# Editing a nanobody against a DUF302 protein

The target is a DUF302 domain-containing protein from Pseudomonadota, and the sequence shown may be one domain of it. The binder is a 118-residue nanobody (VHH).

Target sequence: MMRLPRRSEGLYLVLCLLLWSAGARASEPPAGDGVRMVPLHATLLQASTTKPFEDVREEIEFAITERNFRITGRNTIGAALRKRGFPDFPDVEVIHFCNLQNAREVLLLDPGFVAQMPCRITLHEQNGRVIISAILLPEDNPDERVNAFARRLNRQLREIVDFALYGF

Starting nanobody: QVQLQESGGGLVQAGGSLRLSCAGSGRLDENYILAWFRQAPGKEREFVSSITYDGSHTVYRDSVKGRFTIARDNAANAVYLQMNSLKPEDTAVYYCAARDQETRVSYWGQGTQVTVSS

The two are predicted to dock like this:
């Protein structure tokens, strides 16, 4: 069976739509009805360690709460999959956290920022290591006060990850 | 086995400075992160600061950032904590700690008292 050298037609359509929406920002309200795609540029903060998964989880949660965040939820995906018949599935967890005073401050400036404000850190096991990941908040808002908020939160995210690696 | 001994604690007025020292009796090679913890009466022991072997990564508790500086002297097998702008809430027993990153075994000193008067 001959393999075509090109990717699917759907991939090309998505790429064209992304190019057309390059001038739109997530902070701008939609111009009208319907669904649209808004391209976003995101930075992934990522680190890895040979520390045990449970130690990393505890240290991340400690560093979160020390900085006056509240842990609002945990998705224990690996454990849930093991209970559902995949007993060797590695640990995968999502830790959600928030500070409502921070949320109120930024959302009064830009309500649309909520779409790009996921306060979460993910942990997963891979190749004998624990991988710590977080998507950073965007720092390209037209309102510099929103950018100052994002830089502060992104520094705290870096500090939380650094604590899990080097804090003890 | 590593043994750790703190020194440099004492009584100081608010706004003052102290420098804590911790000497190790076993080799504290590149596998060890060195740290300071503290424990106030009636409270749980809490992390203060840590440093990697080459000093490329330092971590601080938020409440001490900008006031405390951790330093490591590998030739002297020692770690230090420079404490400036001391506050009464810094009053605690300060502990030196070392953790082998491969084995996860931790070693603790006996502690040194720091008292900050108003």

The site combines the target's C-terminal helix and tail (D162 to F168), a second helix bearing D55, E59, F62 and E66, and a strand and loop from T49 to P52. Numbering runs sequentially along each chain, not by an antibody scheme.

All structures and binding outcomes here come from computation, not experiment. Each mutant carries one edit to the nanobody and is compared with the parent sequence, the best design up to that point.

## V to F at position 59

Predicted binding is improved by V to F at position 59, in CDR2. Both side chains lie against the target's D162, F163, Y166 and G167, but the ring probably covers this partly aromatic patch more fully. Nearby, the binder's S50 moves its hydrogen bond from the backbone of target Y166 to that of G167. This mutant becomes the parent sequence.

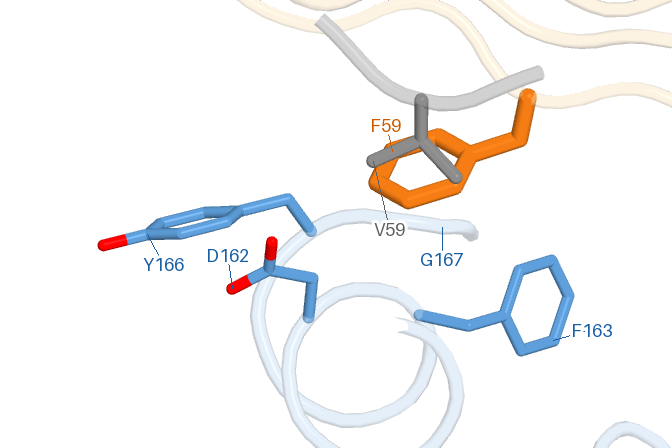
V to F at position 59 beside target D162, F163, Y166 and G167, with the old side chain gray, the new one orange and target residues blue. Throughout, dashed lines are the polar contacts of just the one model drawn; the text follows the consensus of the predictions, so the two can differ.

## R to Q at position 99

R to Q at position 99, in CDR3, is expected to reduce affinity sharply. Arginine rests against the target's terminal F168, while the glutamine mutant cannot be placed reliably on the target. Arginine's reach or positive charge may be needed here.

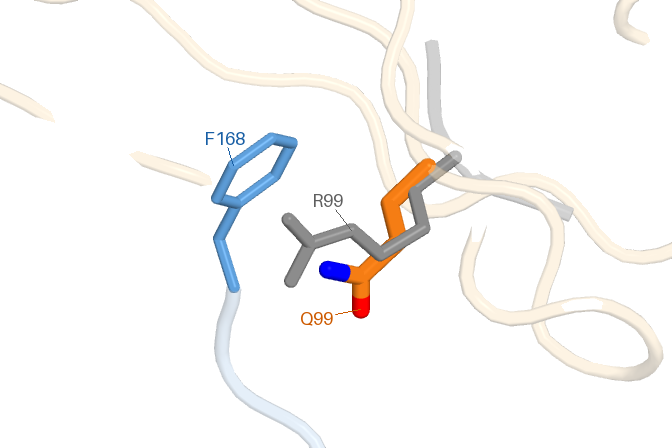
R to Q at position 99, with target F168.

## R to H at position 99

With R to H at position 99, computed binding goes down steeply. Again no dependable complex emerges. A short, mostly neutral ring apparently cannot replace arginine beside the target's F168.

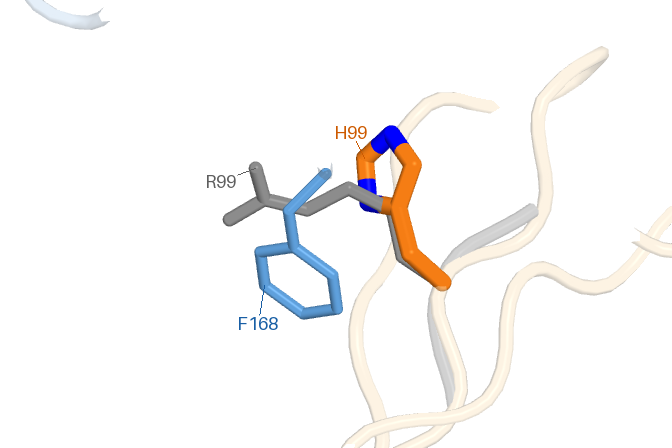
R to H at position 99, laid onto the parent's pose, with target F168.

## I to D at position 33

I to D at position 33, in CDR1, is computed to be unfavorable. Aspartate still touches the target's F168, but a carboxylate is probably a poorer neighbor for that ring than isoleucine. The binder's S50 and R104 lose hydrogen bonds to the target backbone, and a new salt bridge from its R99 to target E59 does not compensate.

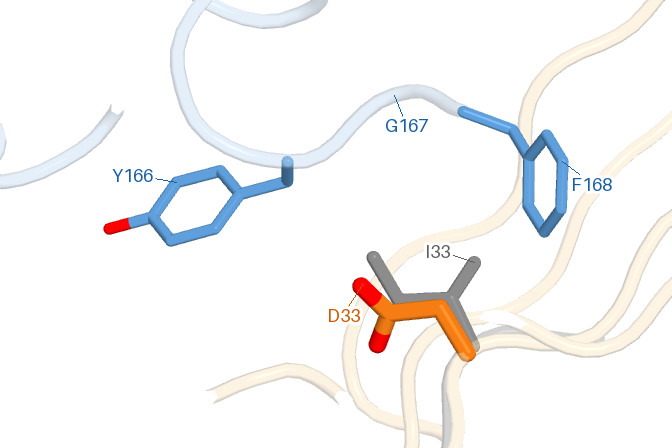
I to D at position 33, with target Y166, G167 and F168.

## H to V at position 57

The mutant with H to V at position 57, in CDR2, is far inferior by the score. Histidine lies against the target's Y166, whereas valine leaves the binding mode uncertain. A flat, polar ring plausibly suits the tyrosine better than a short, branched side chain.

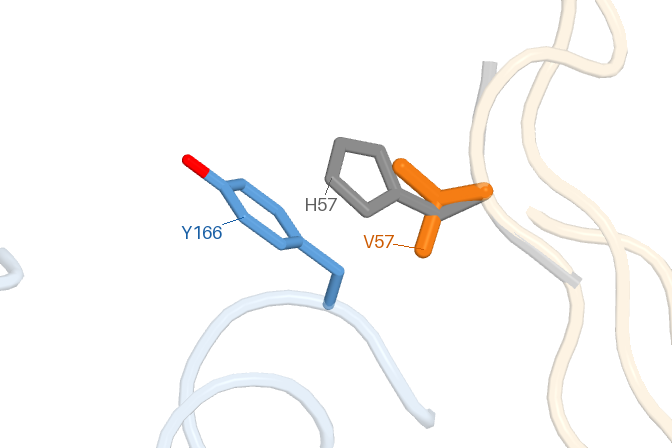
H to V at position 57, laid onto the parent's pose, with target Y166.

## A to V at position 98

Computed binding goes up with A to V at position 98, in CDR3. Alanine has no consistent contact with the target, and valine only grazes its F168, so direct contact explains little. The effect may be indirect: the binder's I33 now reaches target Y166, and its D62 no longer sits near the like-charged target E66. The edit joins F59 in the parent sequence.

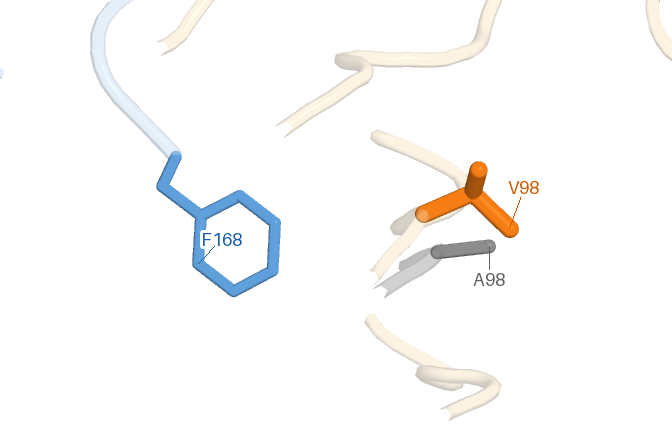
A to V at position 98, with target F168.

## R to W at position 104

R to W at position 104, in CDR3, is expected to enhance affinity greatly. Arginine forms salt bridges with the target's D55 and E59 and a hydrogen bond to its F168 backbone, but sits close to the positive K51. Tryptophan gives up these interactions, lies along target T50, K51 and P52, and hydrogen-bonds to both the side chain and backbone of T50.

A broad, neutral ring likely suits the proline and the lysine's hydrocarbon stem without that repulsion. Meanwhile, the binder's R99 takes up a salt bridge with target D55, and its S106 meets target F168. The parent sequence now carries F59, V98 and W104.

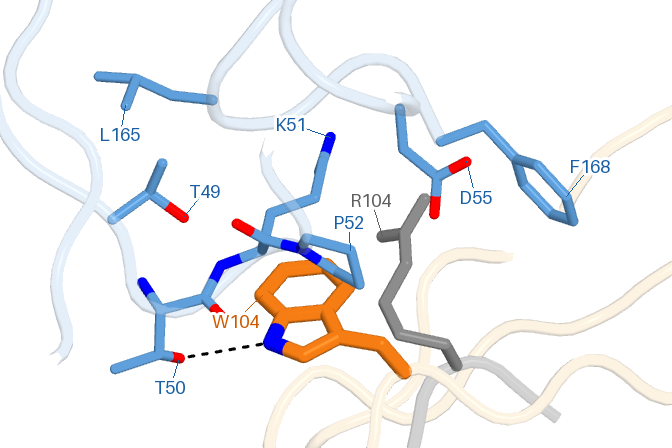
R to W at position 104, with target T49 to P52, D55, L165 and F168.

## F to S at position 59

Predicted binding is greatly reduced by F to S at position 59. Phenylalanine spans the target's D162, F163, Y166 and G167, but with serine the model finds no convincing arrangement. A small polar group presumably leaves too much of the patch uncovered.

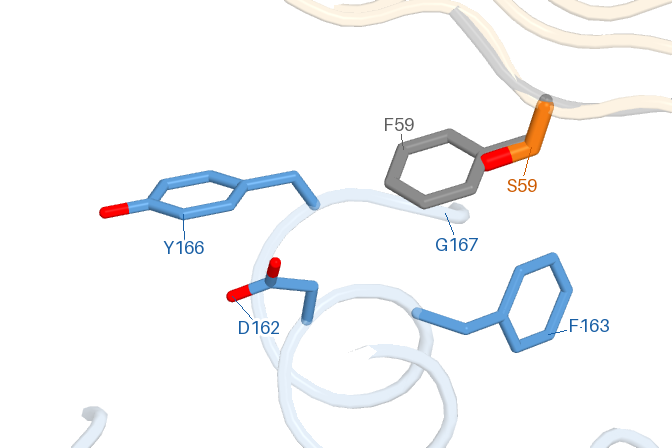
F to S at position 59, laid onto the parent's pose, with target D162, F163, Y166 and G167.

## F to W at position 59

F to W at position 59 is computed to be highly unfavorable. Tryptophan keeps the target's D162, F163 and G167 but loses Y166, as does the binder's H57. The larger ring seems to disturb the fit, so aromatic character alone is not enough.

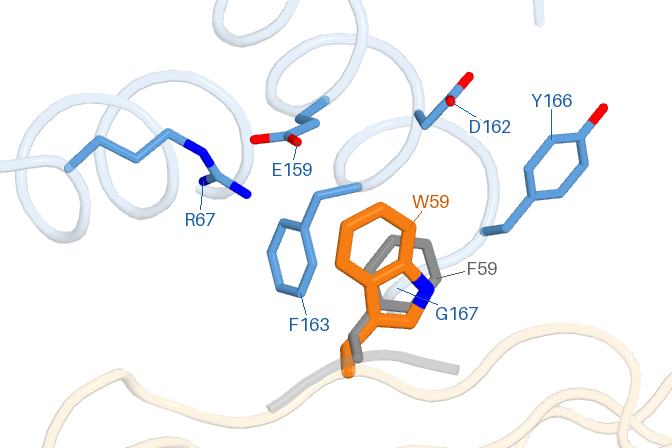
F to W at position 59, with target R67, E159, D162, F163, Y166 and G167.

## F to N at position 59

For F to N at position 59, computed binding goes down markedly. Of phenylalanine's target partners, asparagine retains only F163. The binder's H57 gains a hydrogen bond to target D162, which apparently cannot make up for the lost nonpolar contact.

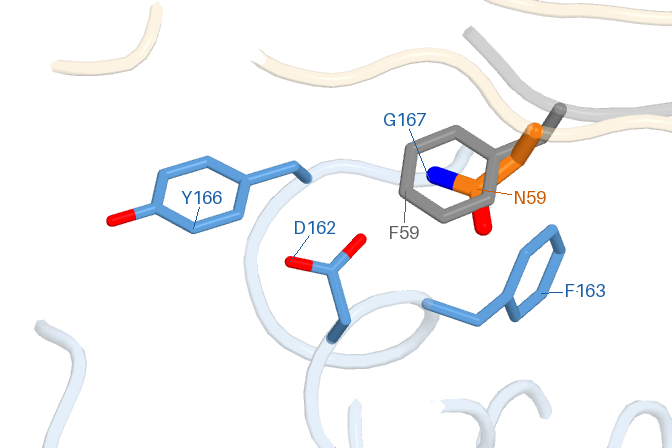
F to N at position 59, with target D162, F163, Y166 and G167.

## W to G at position 104

W to G at position 104 is expected to reduce affinity substantially. Tryptophan's hydrogen bonds and its cover over target T50 to P52 disappear, and glycine makes no lasting contact. The binder's Q101 backbone picks up a hydrogen bond to target T50, yet the outcome suggests that this loop needs a large side chain against it.

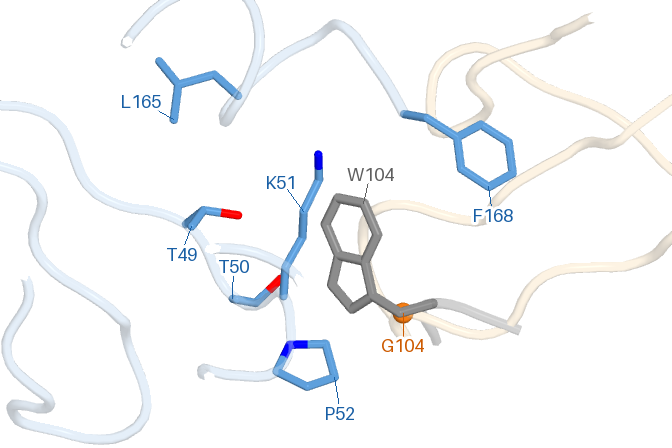
W to G at position 104, with target T49 to P52, L165 and F168.

## W to Y at position 104

W to Y at position 104 gives a mutant that is inferior by the score, though less so than with glycine. Tyrosine still covers target T50 to P52 and bonds to the T50 side chain, but its backbone partner is K51 instead of T50. The binder's S106 and W108 lose touch with target F168, although its Q101 gains a hydrogen bond there. The smaller ring seems only a partial substitute.

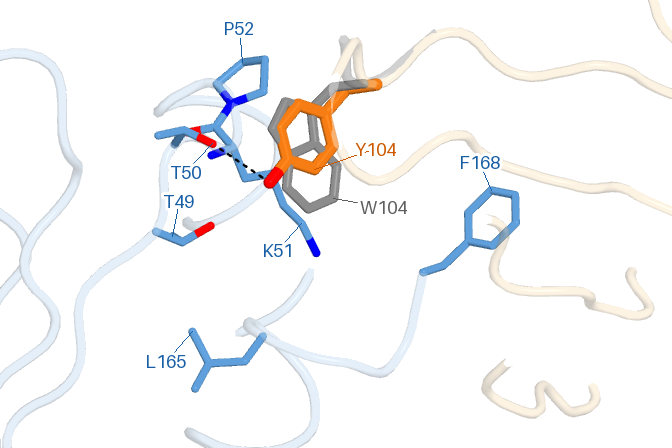
W to Y at position 104, with target T49 to P52, L165 and F168.

## F to V at position 59

Predicted binding is much reduced by F to V at position 59, which restores the starting residue. Valine now touches the target's F163 and Y166 but misses D162 and G167, and the binder's F47 loses target F62. Hydrogen bonds from the binder's S50 and H57 to target Y166 return, but seem worth less than the ring's coverage.

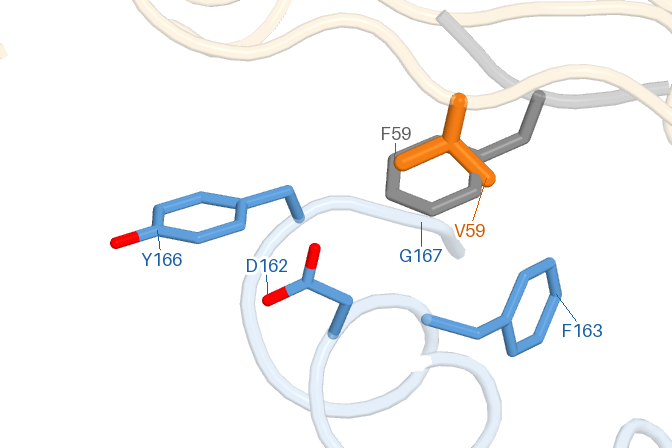
F to V at position 59, with target D162, F163, Y166 and G167.

## R to F at position 99

R to F at position 99 is computed to be very unfavorable. In this parent sequence, arginine contacts the target's F168 and pairs with its D55, despite the nearby K51. The phenylalanine mutant yields no trustworthy complex. As with glutamine and histidine, losing the long, charged side chain is the likely cause.

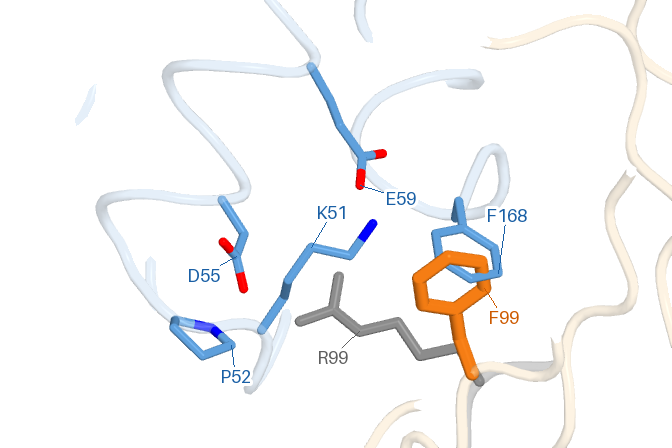
R to F at position 99, laid onto the parent's pose, with target K51, P52, D55, E59 and F168.

## S to L at position 50

Computed binding goes down a long way with S to L at position 50, in CDR2. Serine hydrogen-bonds to the backbone of target G167. Leucine touches target Y166 and G167 but cannot make that bond, and it probably crowds the tail: the binder's F59 loses G167, while its S106 and W108 lose F168.

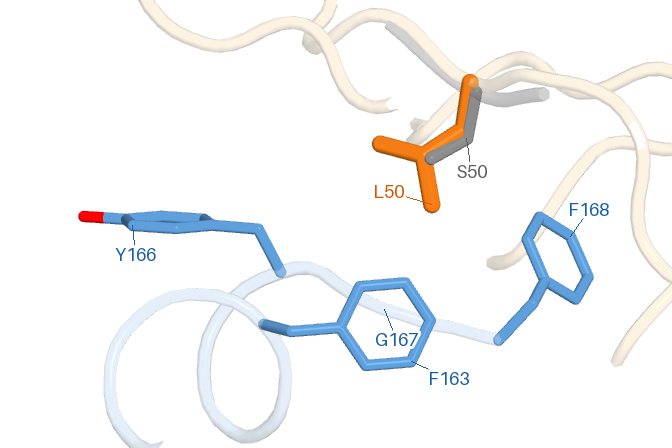
S to L at position 50, with target F163, Y166, G167 and F168.

## The resulting design

The best design combines V to F at position 59, A to V at position 98 and R to W at position 104. It is far superior to the start by the score, and its interface is predicted with confidence.

Final nanobody: QVQLQESGGGLVQAGGSLRLSCAGSGRLDENYILAWFRQAPGKEREFVSSITYDGSHTFYRDSVKGRFTIARDNAANAVYLQMNSLKPEDTAVYYCAVRDQETWVSYWGQGTQVTVSS

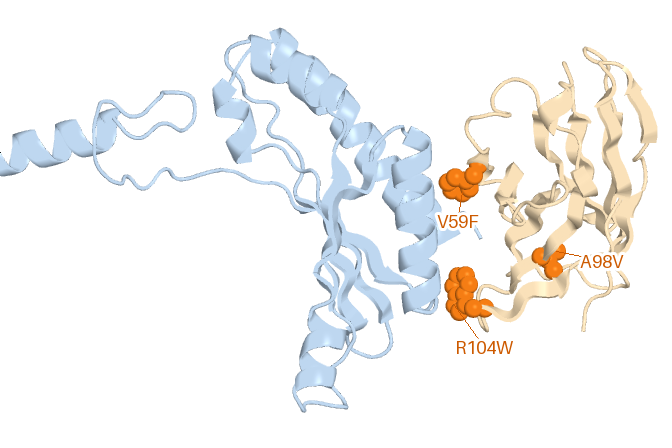
The whole final complex, with the target pale blue, the binder pale orange and side chains that differ from the start as orange spheres.

## What this target wants from a binder

The predictions favor enclosing the target's terminal F168, here with the binder's I33, A35, F37, A97, R99, S106 and W108. Among the residues tried, position 59 does best with phenylalanine over the target's C-terminal helix, and position 104 with tryptophan along target T50 to P52. Valine is preferred to alanine at 98, perhaps indirectly.

They also favor keeping arginine at 99 between target F168 and D55, histidine at 57 against target Y166, and a small hydrogen-bond donor at 50 for the target's G167 backbone. The binder's R61 pairs with target E66, though no edit tests it.

The changes to avoid, by these predictions, are an acid at 33, bulk at 50, a smaller or larger side chain at 59, a smaller one at 104, and loss of the ring at 57 or the charge at 99.